Binder swaps in a nanobody against a GreA/GreB domain protein

The target is a transcription elongation factor GreA/GreB C-terminal domain-containing protein from Sphingomonadales.

Target sequence: MIADAPASLRPAIILADKEADTLLELAIALSDRCPDLCRMLADEVDRAKIVAKSDLPSNVTTIGSIVRFHDEGSGAVRTVEIVYPSQADIALDRVSVMSPIGAGLIGLSEGQSISWPDLQGRYRRLSIQRVTNPSKSDER

Starting nanobody, numbered sequentially rather than by an antibody scheme: DVQLVESGGGLVQPGGSLRLSCAASESISSWKAVAWYRQGPGEQRELVAVIFGGGRTKYADSVKGRFTISRDNAKNMVYLLMSNLRPEDTAVYYCNRVFGDPWGQGTQVTVSS

Structure prediction before any mutation:
Amino acid sequence: MIADAPASLRPAIILADKEADTLLELAIALSDRCPDLCRMLADEVDRAKIVAKSDLPSNVTTIGSIVRFHDEGSGAVRTVEIVYPSQADIALDRVSVMSPIGAGLIGLSEGQSISWPDLQGRYRRLSIQRVTNPSKSDER
Amino acid sequence: DVQLVESGGGLVQPGGSLRLSCAASESISSWKAVAWYRQGPGEQRELVAVIFGGGRTKYADSVKGRFTISRDNAKNMVYLLMSNLRPEDTAVYYCNRVFGDPWGQGTQVTVSS
Repeated sequence: MIADAPASLRPAIILADKEADTLLELAIALSDRCPDLCRMLADEVDRAKIVAKSDLPSNVTTIGSIVRFHDEGSGAVRTVEIVYPSQADIALDRVSVMSPIGAGLIGLSEGQSISWPDLQGRYRRLSIQRVTNPSKSDER
Repeated sequence: DVQLVESGGGLVQPGGSLRLSCAASESISSWKAVAWYRQGPGEQRELVAVIFGGGRTKYADSVKGRFTISRDNAKNMVYLLMSNLRPEDTAVYYCNRVFGDPWGQGTQVTVSS
């Protein structure tokens, strides 16, 4: 299987300015450990629409978001919380933003999809069904 | 392709100062992060300082408090002010956007008594 043409299947992401900085810092810090992922995430940040935090839409995946998404590769629908690498915990469905899933979802809005590689480099579609801000979603 | 021209290096005694400059051939205002790197003899290129689009900066521990990165988007210039230089700062210094290609030729900084 050859690589798909991912540019037409990768919408520009939306990031708050401080989050864009944070993602690049993480990519720099982890580049020796996961160089391909870090470069791909940095490319996404370079293509990103940067907004002030107050202008970030509530339906955009950011660090701390709870995201329900469909993984076309496994056929599964999963719900995860996107967290910093040090906070990752599979038993609690807390996924590092510096993982293939986390990096693929960051900055996407509800209803968007992205063609994104798994750990083996195989591209598949990740489709966001729901994005929830935990602090706002806890209110009744 | 963007062309990057580093300048301002030279031979300096320990404790001295230098100001490095980097001229880009096109606008850098859209670059989300711009950095200075250095490469010593037989070593890999390492990041020294980064300045982000919002103006926040970060430094390698080895240079923190001694180096200052800045950018002038209107002039398409990136700067590195180096003070209290040490022999271990001897390297070829390069500027680039983070994860950027291609690289300039760099500018040599040599710190020796």

Nothing here rests on binding measurements; every structure and effect is predicted.

Round 1. The starting nanobody is the first template, the best design so far on which swaps are made. Its R56, in CDR2, forms salt bridges with target D21 and E25, while its F99, in CDR3, rests against target A27, I28, S31, C38, R39 and A42. Rate R56E+F99L: helps, hurts, or neutral? Prediction: neutral, so the template stays. E56 puts a negative charge near target E25, L99 keeps A27, S31, C38 and A42, and binder K32 loses its hydrogen bond to the backbone of target D46. The contacts do not explain why these losses cost so little, but the R56 salt bridges appear dispensable here.

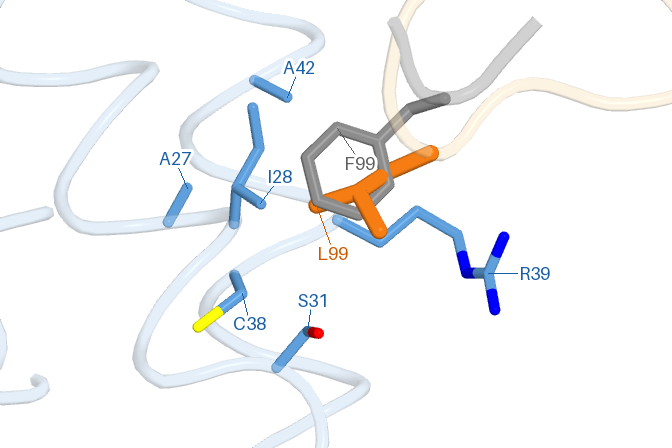
F99L beside target A27, I28, S31, C38, R39 and A42, with the old side chain gray, the new one orange and target residues blue. Only one of the repeated predictions is pictured each time, with dashes for its possible hydrogen bonds; the text follows the consensus of the predictions, so the two can differ.

Round 2. Binder F52, in CDR2, lies against D21, L24 and E25 on a target helix, and binder R56 pairs with the same two acids. Say what F52M+R56H does to the interaction with the target. Prediction: it loosens the interaction greatly, and the template stays. The variant cannot be placed reliably on the target. Since an acid is tolerated at 56, replacing the flat ring at 52 with flexible methionine is the likelier cause, though the pair does not separate the two swaps.

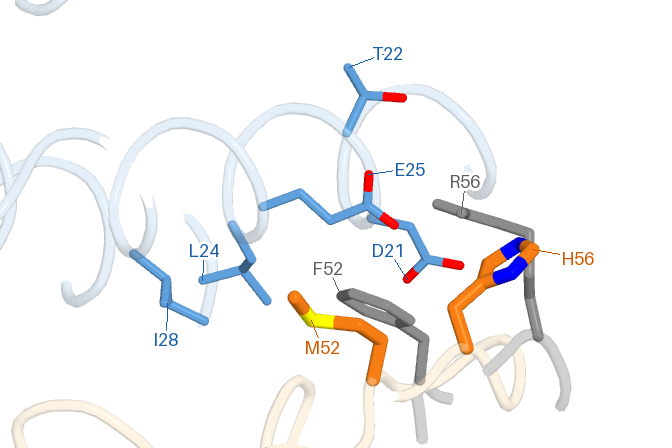
F52M+R56H near target D21, T22, L24, E25 and I28.

Round 3. The ring of binder F52 covers target L24 and touches the flanking acids D21 and E25. Does the F52Y variant represent an improvement in binding to the target? Prediction: yes, an improvement, and it becomes the template. Y52 touches the same residues. Tyrosine keeps the aromatic face and adds a hydroxyl, which may suit a patch with acidic edges, although no new hydrogen bond appears to account for the gain.

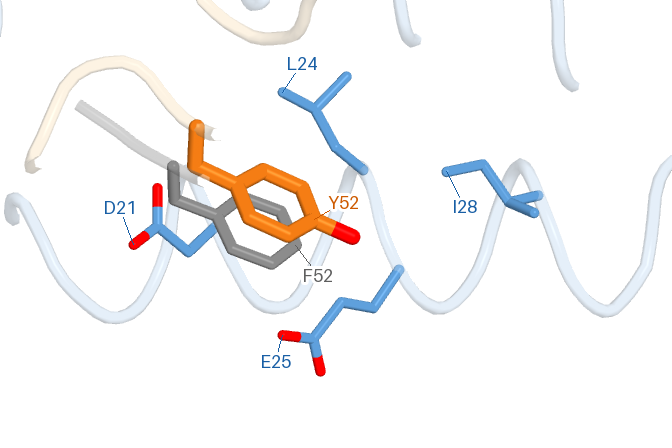
F52Y with target D21, L24, E25 and I28.

Round 4. In the template, binder R97 of CDR3 forms salt bridges with target D43 and D46. What does R97H do to binding? Prediction: it weakens binding, so R97 stays. H97 makes no lasting contact with the target. Histidine is shorter than arginine and mostly uncharged at neutral pH, so it probably lacks both the reach and the charge to engage these acids.

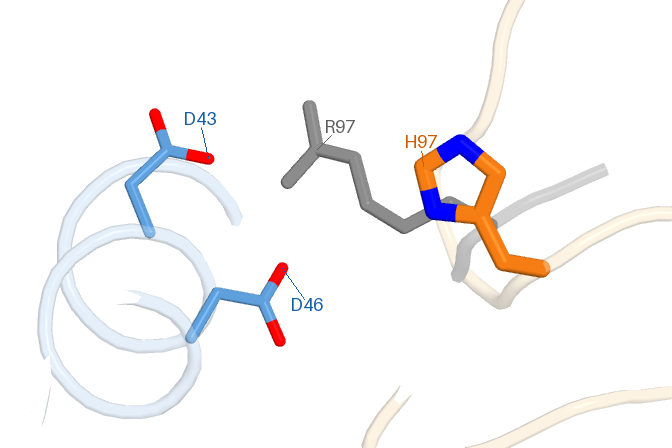
R97H with target D43 and D46.

Round 5. Binder F99 fills the patch formed by target A27, I28, S31, C38, R39 and A42, and its backbone hydrogen-bonds to R39. Rate F99L alone: helps, hurts, or neutral? Prediction: neutral, and the template keeps F99. L99 retains the backbone bond and still touches A27, C38 and A42. Covering these small, mostly nonpolar residues seems to be enough, with no need for an aromatic ring.

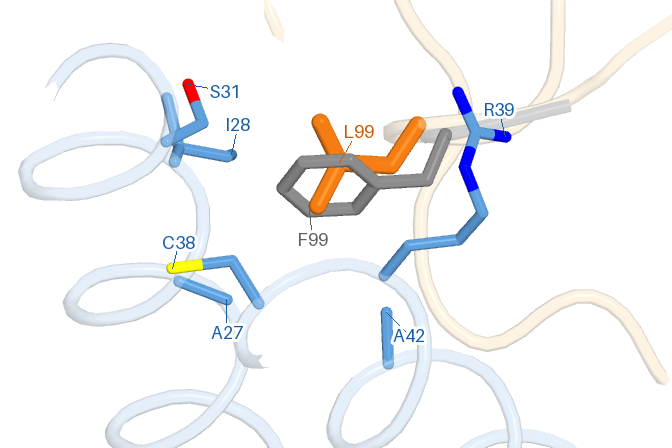
F99L among target A27, I28, S31, C38, R39 and A42.

Round 6. Binder F99 again starts in the patch running from target A27 to A42, with its backbone bonded to R39. Say what F99H does to the interaction with the target. Prediction: nothing notable; the interaction holds and the template is unchanged. H99 touches A27, S31, C38, R39 and A42 and hydrogen-bonds to the backbone of A27. The I28 contact and the backbone bond to R39 disappear, as does a salt bridge from binder D101 to target R39. The new bond may offset these losses, letting a polar ring serve here.

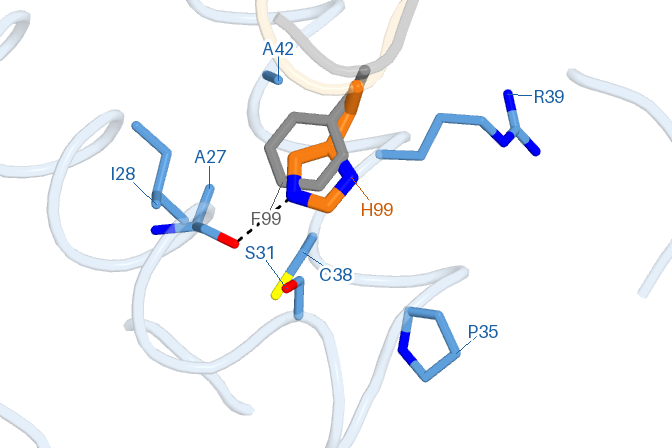
F99H among target A27, I28, S31, P35, C38, R39 and A42.

Round 7. Binder Y52 covers target D21, L24 and E25, while binder F99 occupies the patch around target A27 and A42. Does the Y52L+F99Y variant represent an improvement in binding to the target? Prediction: no, a large regression, and neither swap is kept. No dependable binding arrangement emerges. As in round 2, the ring at 52 is gone, which suggests that it matters. The added hydroxyl at 99 could also crowd its site, so the cause remains open.

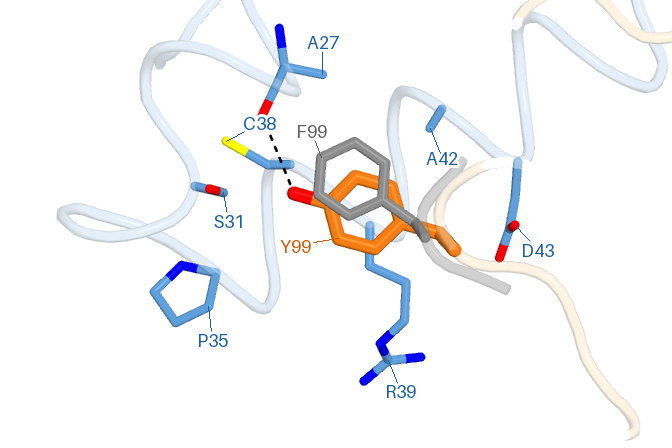
F99Y, one swap of the pair, near target A27, S31, P35, C38, R39, A42 and D43.

Round 8. Binder F99 contacts target R39 and the surrounding patch, and binder D101, also in CDR3, forms a salt bridge with that arginine. What does F99L+D101E do to binding? Prediction: nothing notable; binding holds steady and the template stays. L99 touches A27, S31, C38, R39 and A42 but lacks the backbone bond, and E101 finds no steady partner on the target. As in round 6, the salt bridge to R39 is lost at no evident cost, so it probably contributes little.

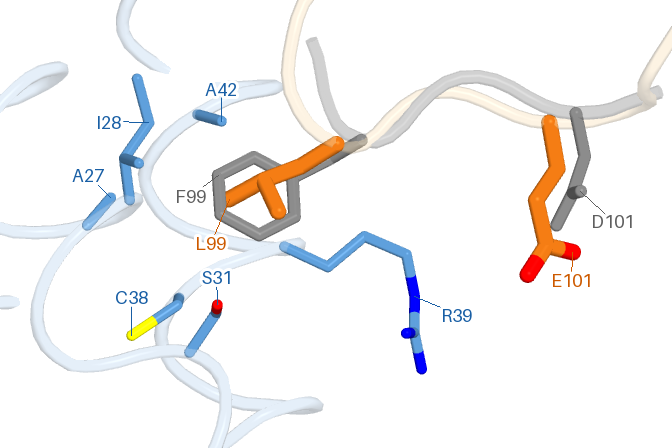
F99L+D101E with target A27, I28, S31, C38, R39 and A42.

Round 9. Binder G53, in CDR2, only grazes target D21. Rate G53D: helps, hurts, or neutral? Prediction: it hurts, so G53 stays. The new carboxylate sits close to target D17 and D21. Binder K32 gives up target I50 and its bond to the D46 backbone, instead touching A20 and pairing with D21, while binder Y52 loses E25. Repulsion between like charges probably unsettles the loops, and the new salt bridge does not make up for it.

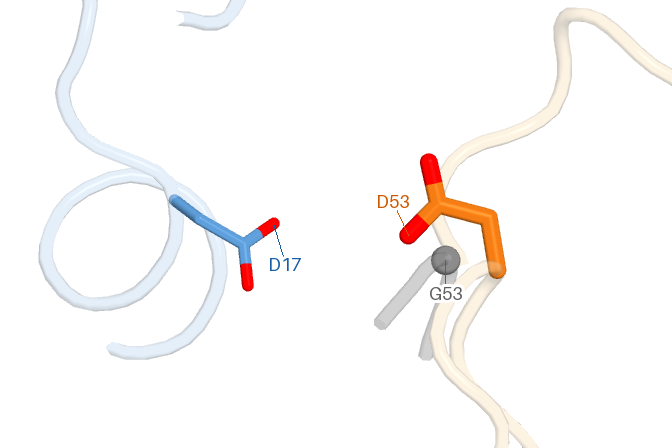
G53D near target D17.

Round 10. Binder R97 pairs with target D43 and D46, and binder F99 sits in the neighbouring patch that includes target R39 and A42. Say what R97L+F99V does to the interaction with the target. Prediction: it loosens the interaction severely, and the template stands. The model settles on no trustworthy complex. Leucine cannot form salt bridges, which fits the setback with R97H, and valine may be too short to fill the site at 99. Their separate shares are unknown.

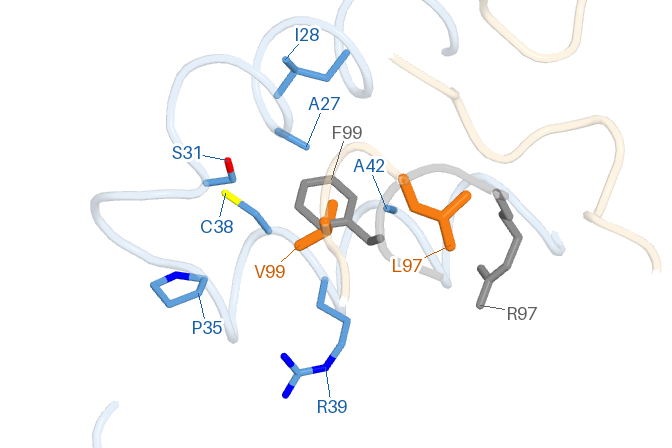
R97L+F99V with target A27, I28, S31, P35, C38, R39 and A42.

Round 11. Binder K58, in CDR2, lies along target E25 and forms a salt bridge with it. Does the K58F variant represent an improvement in binding to the target? Prediction: no, a large regression, so K58 stays. The nanobody's position on the target becomes uncertain. This single swap replaces a flexible, positive side chain with a bulky, uncharged ring, probably a poor neighbour for glutamate. Of the binder residues pairing with E25, K58 looks harder to replace than R56.

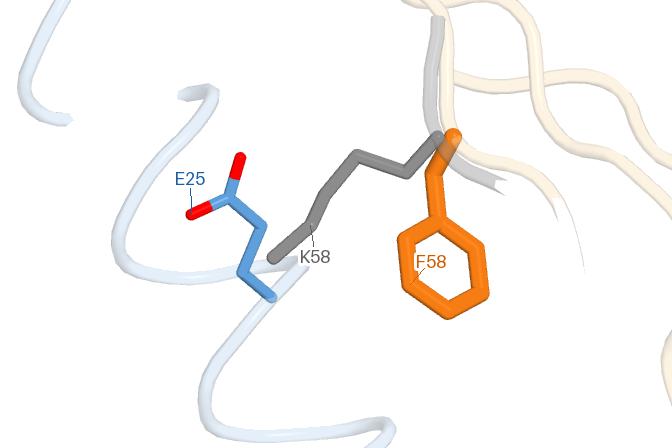
K58F beside target E25.

Round 12. Binder W31, in CDR1, makes only glancing contact with target D46. What does W31H do to binding? Prediction: it strengthens binding, and the variant becomes the template. H31 settles against I50 on a target strand, a contact that binder K32 gives up. The backbones of binder G53 and G54 now hydrogen-bond to target D21, and binder R97 lies closer against D46, while the salt bridge from binder D101 to R39 is lost. The smaller ring may let the whole nanobody seat better, which would explain gains in other loops.

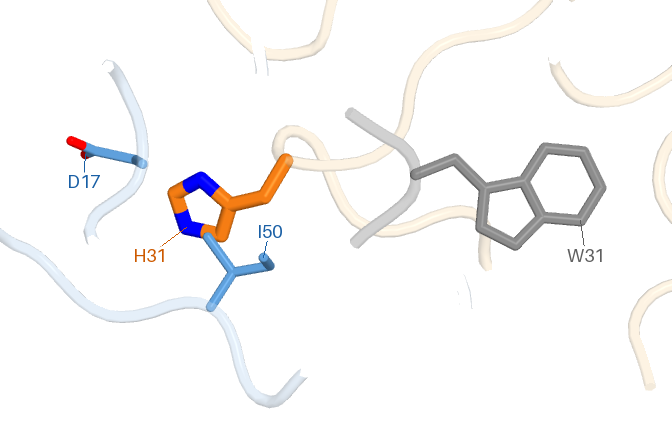
W31H near target D17 and I50, with the old binder laid onto the new pose.

Round 13. Binder R56 now pairs with target E25, while binder R97 pairs with D43 and D46 and rests against the latter. Rate R56Y+R97Y: helps, hurts, or neutral? Prediction: it hurts badly, and both arginines stay. No credible docked structure results. The pair removes positive charges from opposite two acidic sites. Round 1 tolerates a change at 56, whereas every variant lacking R97 fares worse, so R97Y is the stronger suspect, though it is not tested alone.

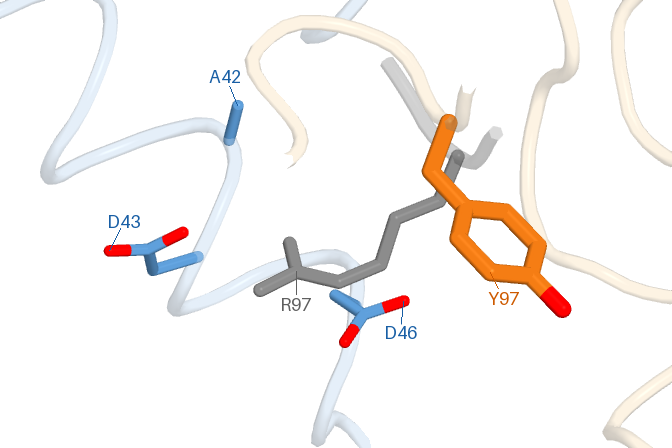
R97Y, one swap of the pair, near target A42, D43 and D46.

Round 14. Binder A33, in CDR1, just brushes target L24, and binder F99 lies against target A27, I28, S31, C38, R39 and A42. Say what A33L+F99H does to the interaction with the target. Prediction: it loosens the interaction greatly, so the template stays. The variant has no well-defined placement. F99H alone is neutral on the earlier template, which points toward A33L, perhaps because leucine needs more room than this position offers.

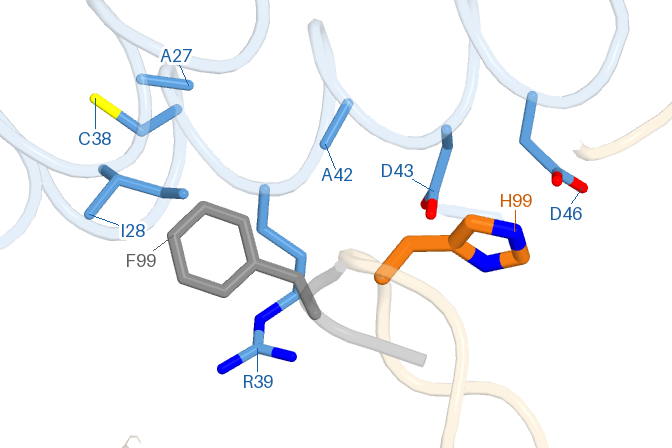
F99H near target A27, I28, C38, R39, A42, D43 and D46, with the variant laid onto the earlier design's pose.

Round 15. The methyl group of binder A33 sits at the edge of contact with target L24. Does the A33V variant represent an improvement in binding to the target? Prediction: no, a large regression, and A33 stays. Again the complex cannot be modelled with confidence, this time after a single swap. Branched side chains probably crowd L24 or the neighbouring binder loops, which would also fit round 14. A light contact need not mean spare room.

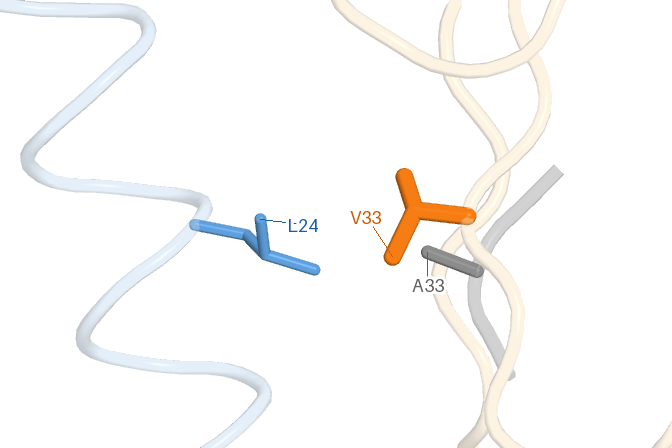
A33V beside target L24.

Round 16. Binder V98, in CDR3, touches target L24 and I28, and binder F99 covers target A27, I28, S31, C38, R39 and A42. What does V98P+F99L do to binding? Prediction: it strengthens binding, and both swaps enter the template. P98 and L99 keep all those contacts, while binder framework residue L47 loses touch with target I28. The contacts do not explain the gain. Proline may stiffen CDR3 in a suitable shape, and F99L alone is neutral earlier, but V98P is never isolated, so the credit belongs to the pair.

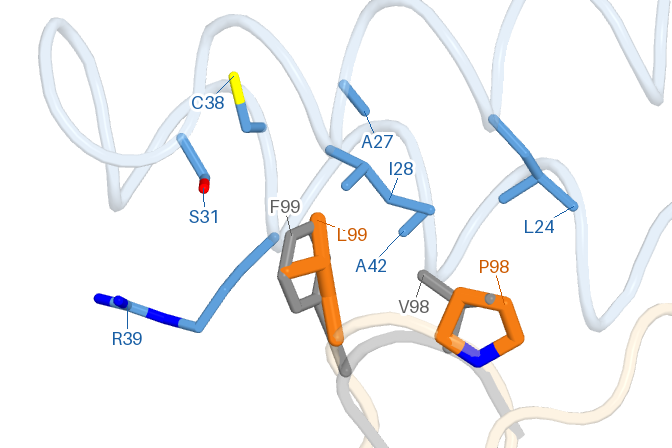
V98P+F99L against target L24, A27, I28, S31, C38, R39 and A42.

The best design overall carries W31H+F52Y+V98P+F99L. It is predicted to bind far better than the starting nanobody, with a confidently modelled interface.

Final sequence: DVQLVESGGGLVQPGGSLRLSCAASESISSHKAVAWYRQGPGEQRELVAVIYGGGRTKYADSVKGRFTISRDNAKNMVYLLMSNLRPEDTAVYYCNRPLGDPWGQGTQVTVSS

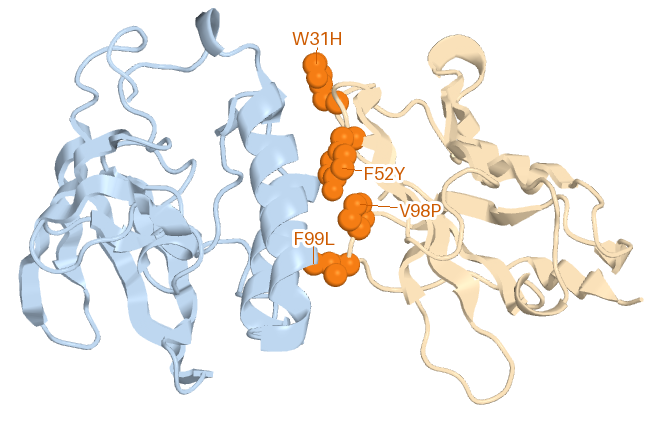
The whole final complex, with the target pale blue, the binder pale orange and the side chains that differ from the start shown as orange spheres.

Against this target, the predictions favor a binder that covers a largely nonpolar helical surface and meets the surrounding acids with positive charge. Binder position 52 does best with an aromatic ring, preferably tyrosine, over target D21, L24, E25 and I28. In CDR3, P98 with L99 is the favored combination for covering target L24, I28 and the patch from A27 to A42, although phenylalanine and histidine are also tolerated at 99. Binder R97 is favored opposite target D43 and D46, and binder K58 opposite E25, while the salt bridges from binder R56 and D101 appear less important.

Elsewhere the predictions favor smaller residues in the binder: histidine over tryptophan at 31 beside target I50, alanine at 33, and glycine at 53, whose backbone joins that of G54 in bonding to target D21. They argue against an acid at 53, branched bulk at 33, phenylalanine at 58 and loss of the charge at 97. Removing the ring at 52 also looks risky, though that evidence comes only from paired swaps.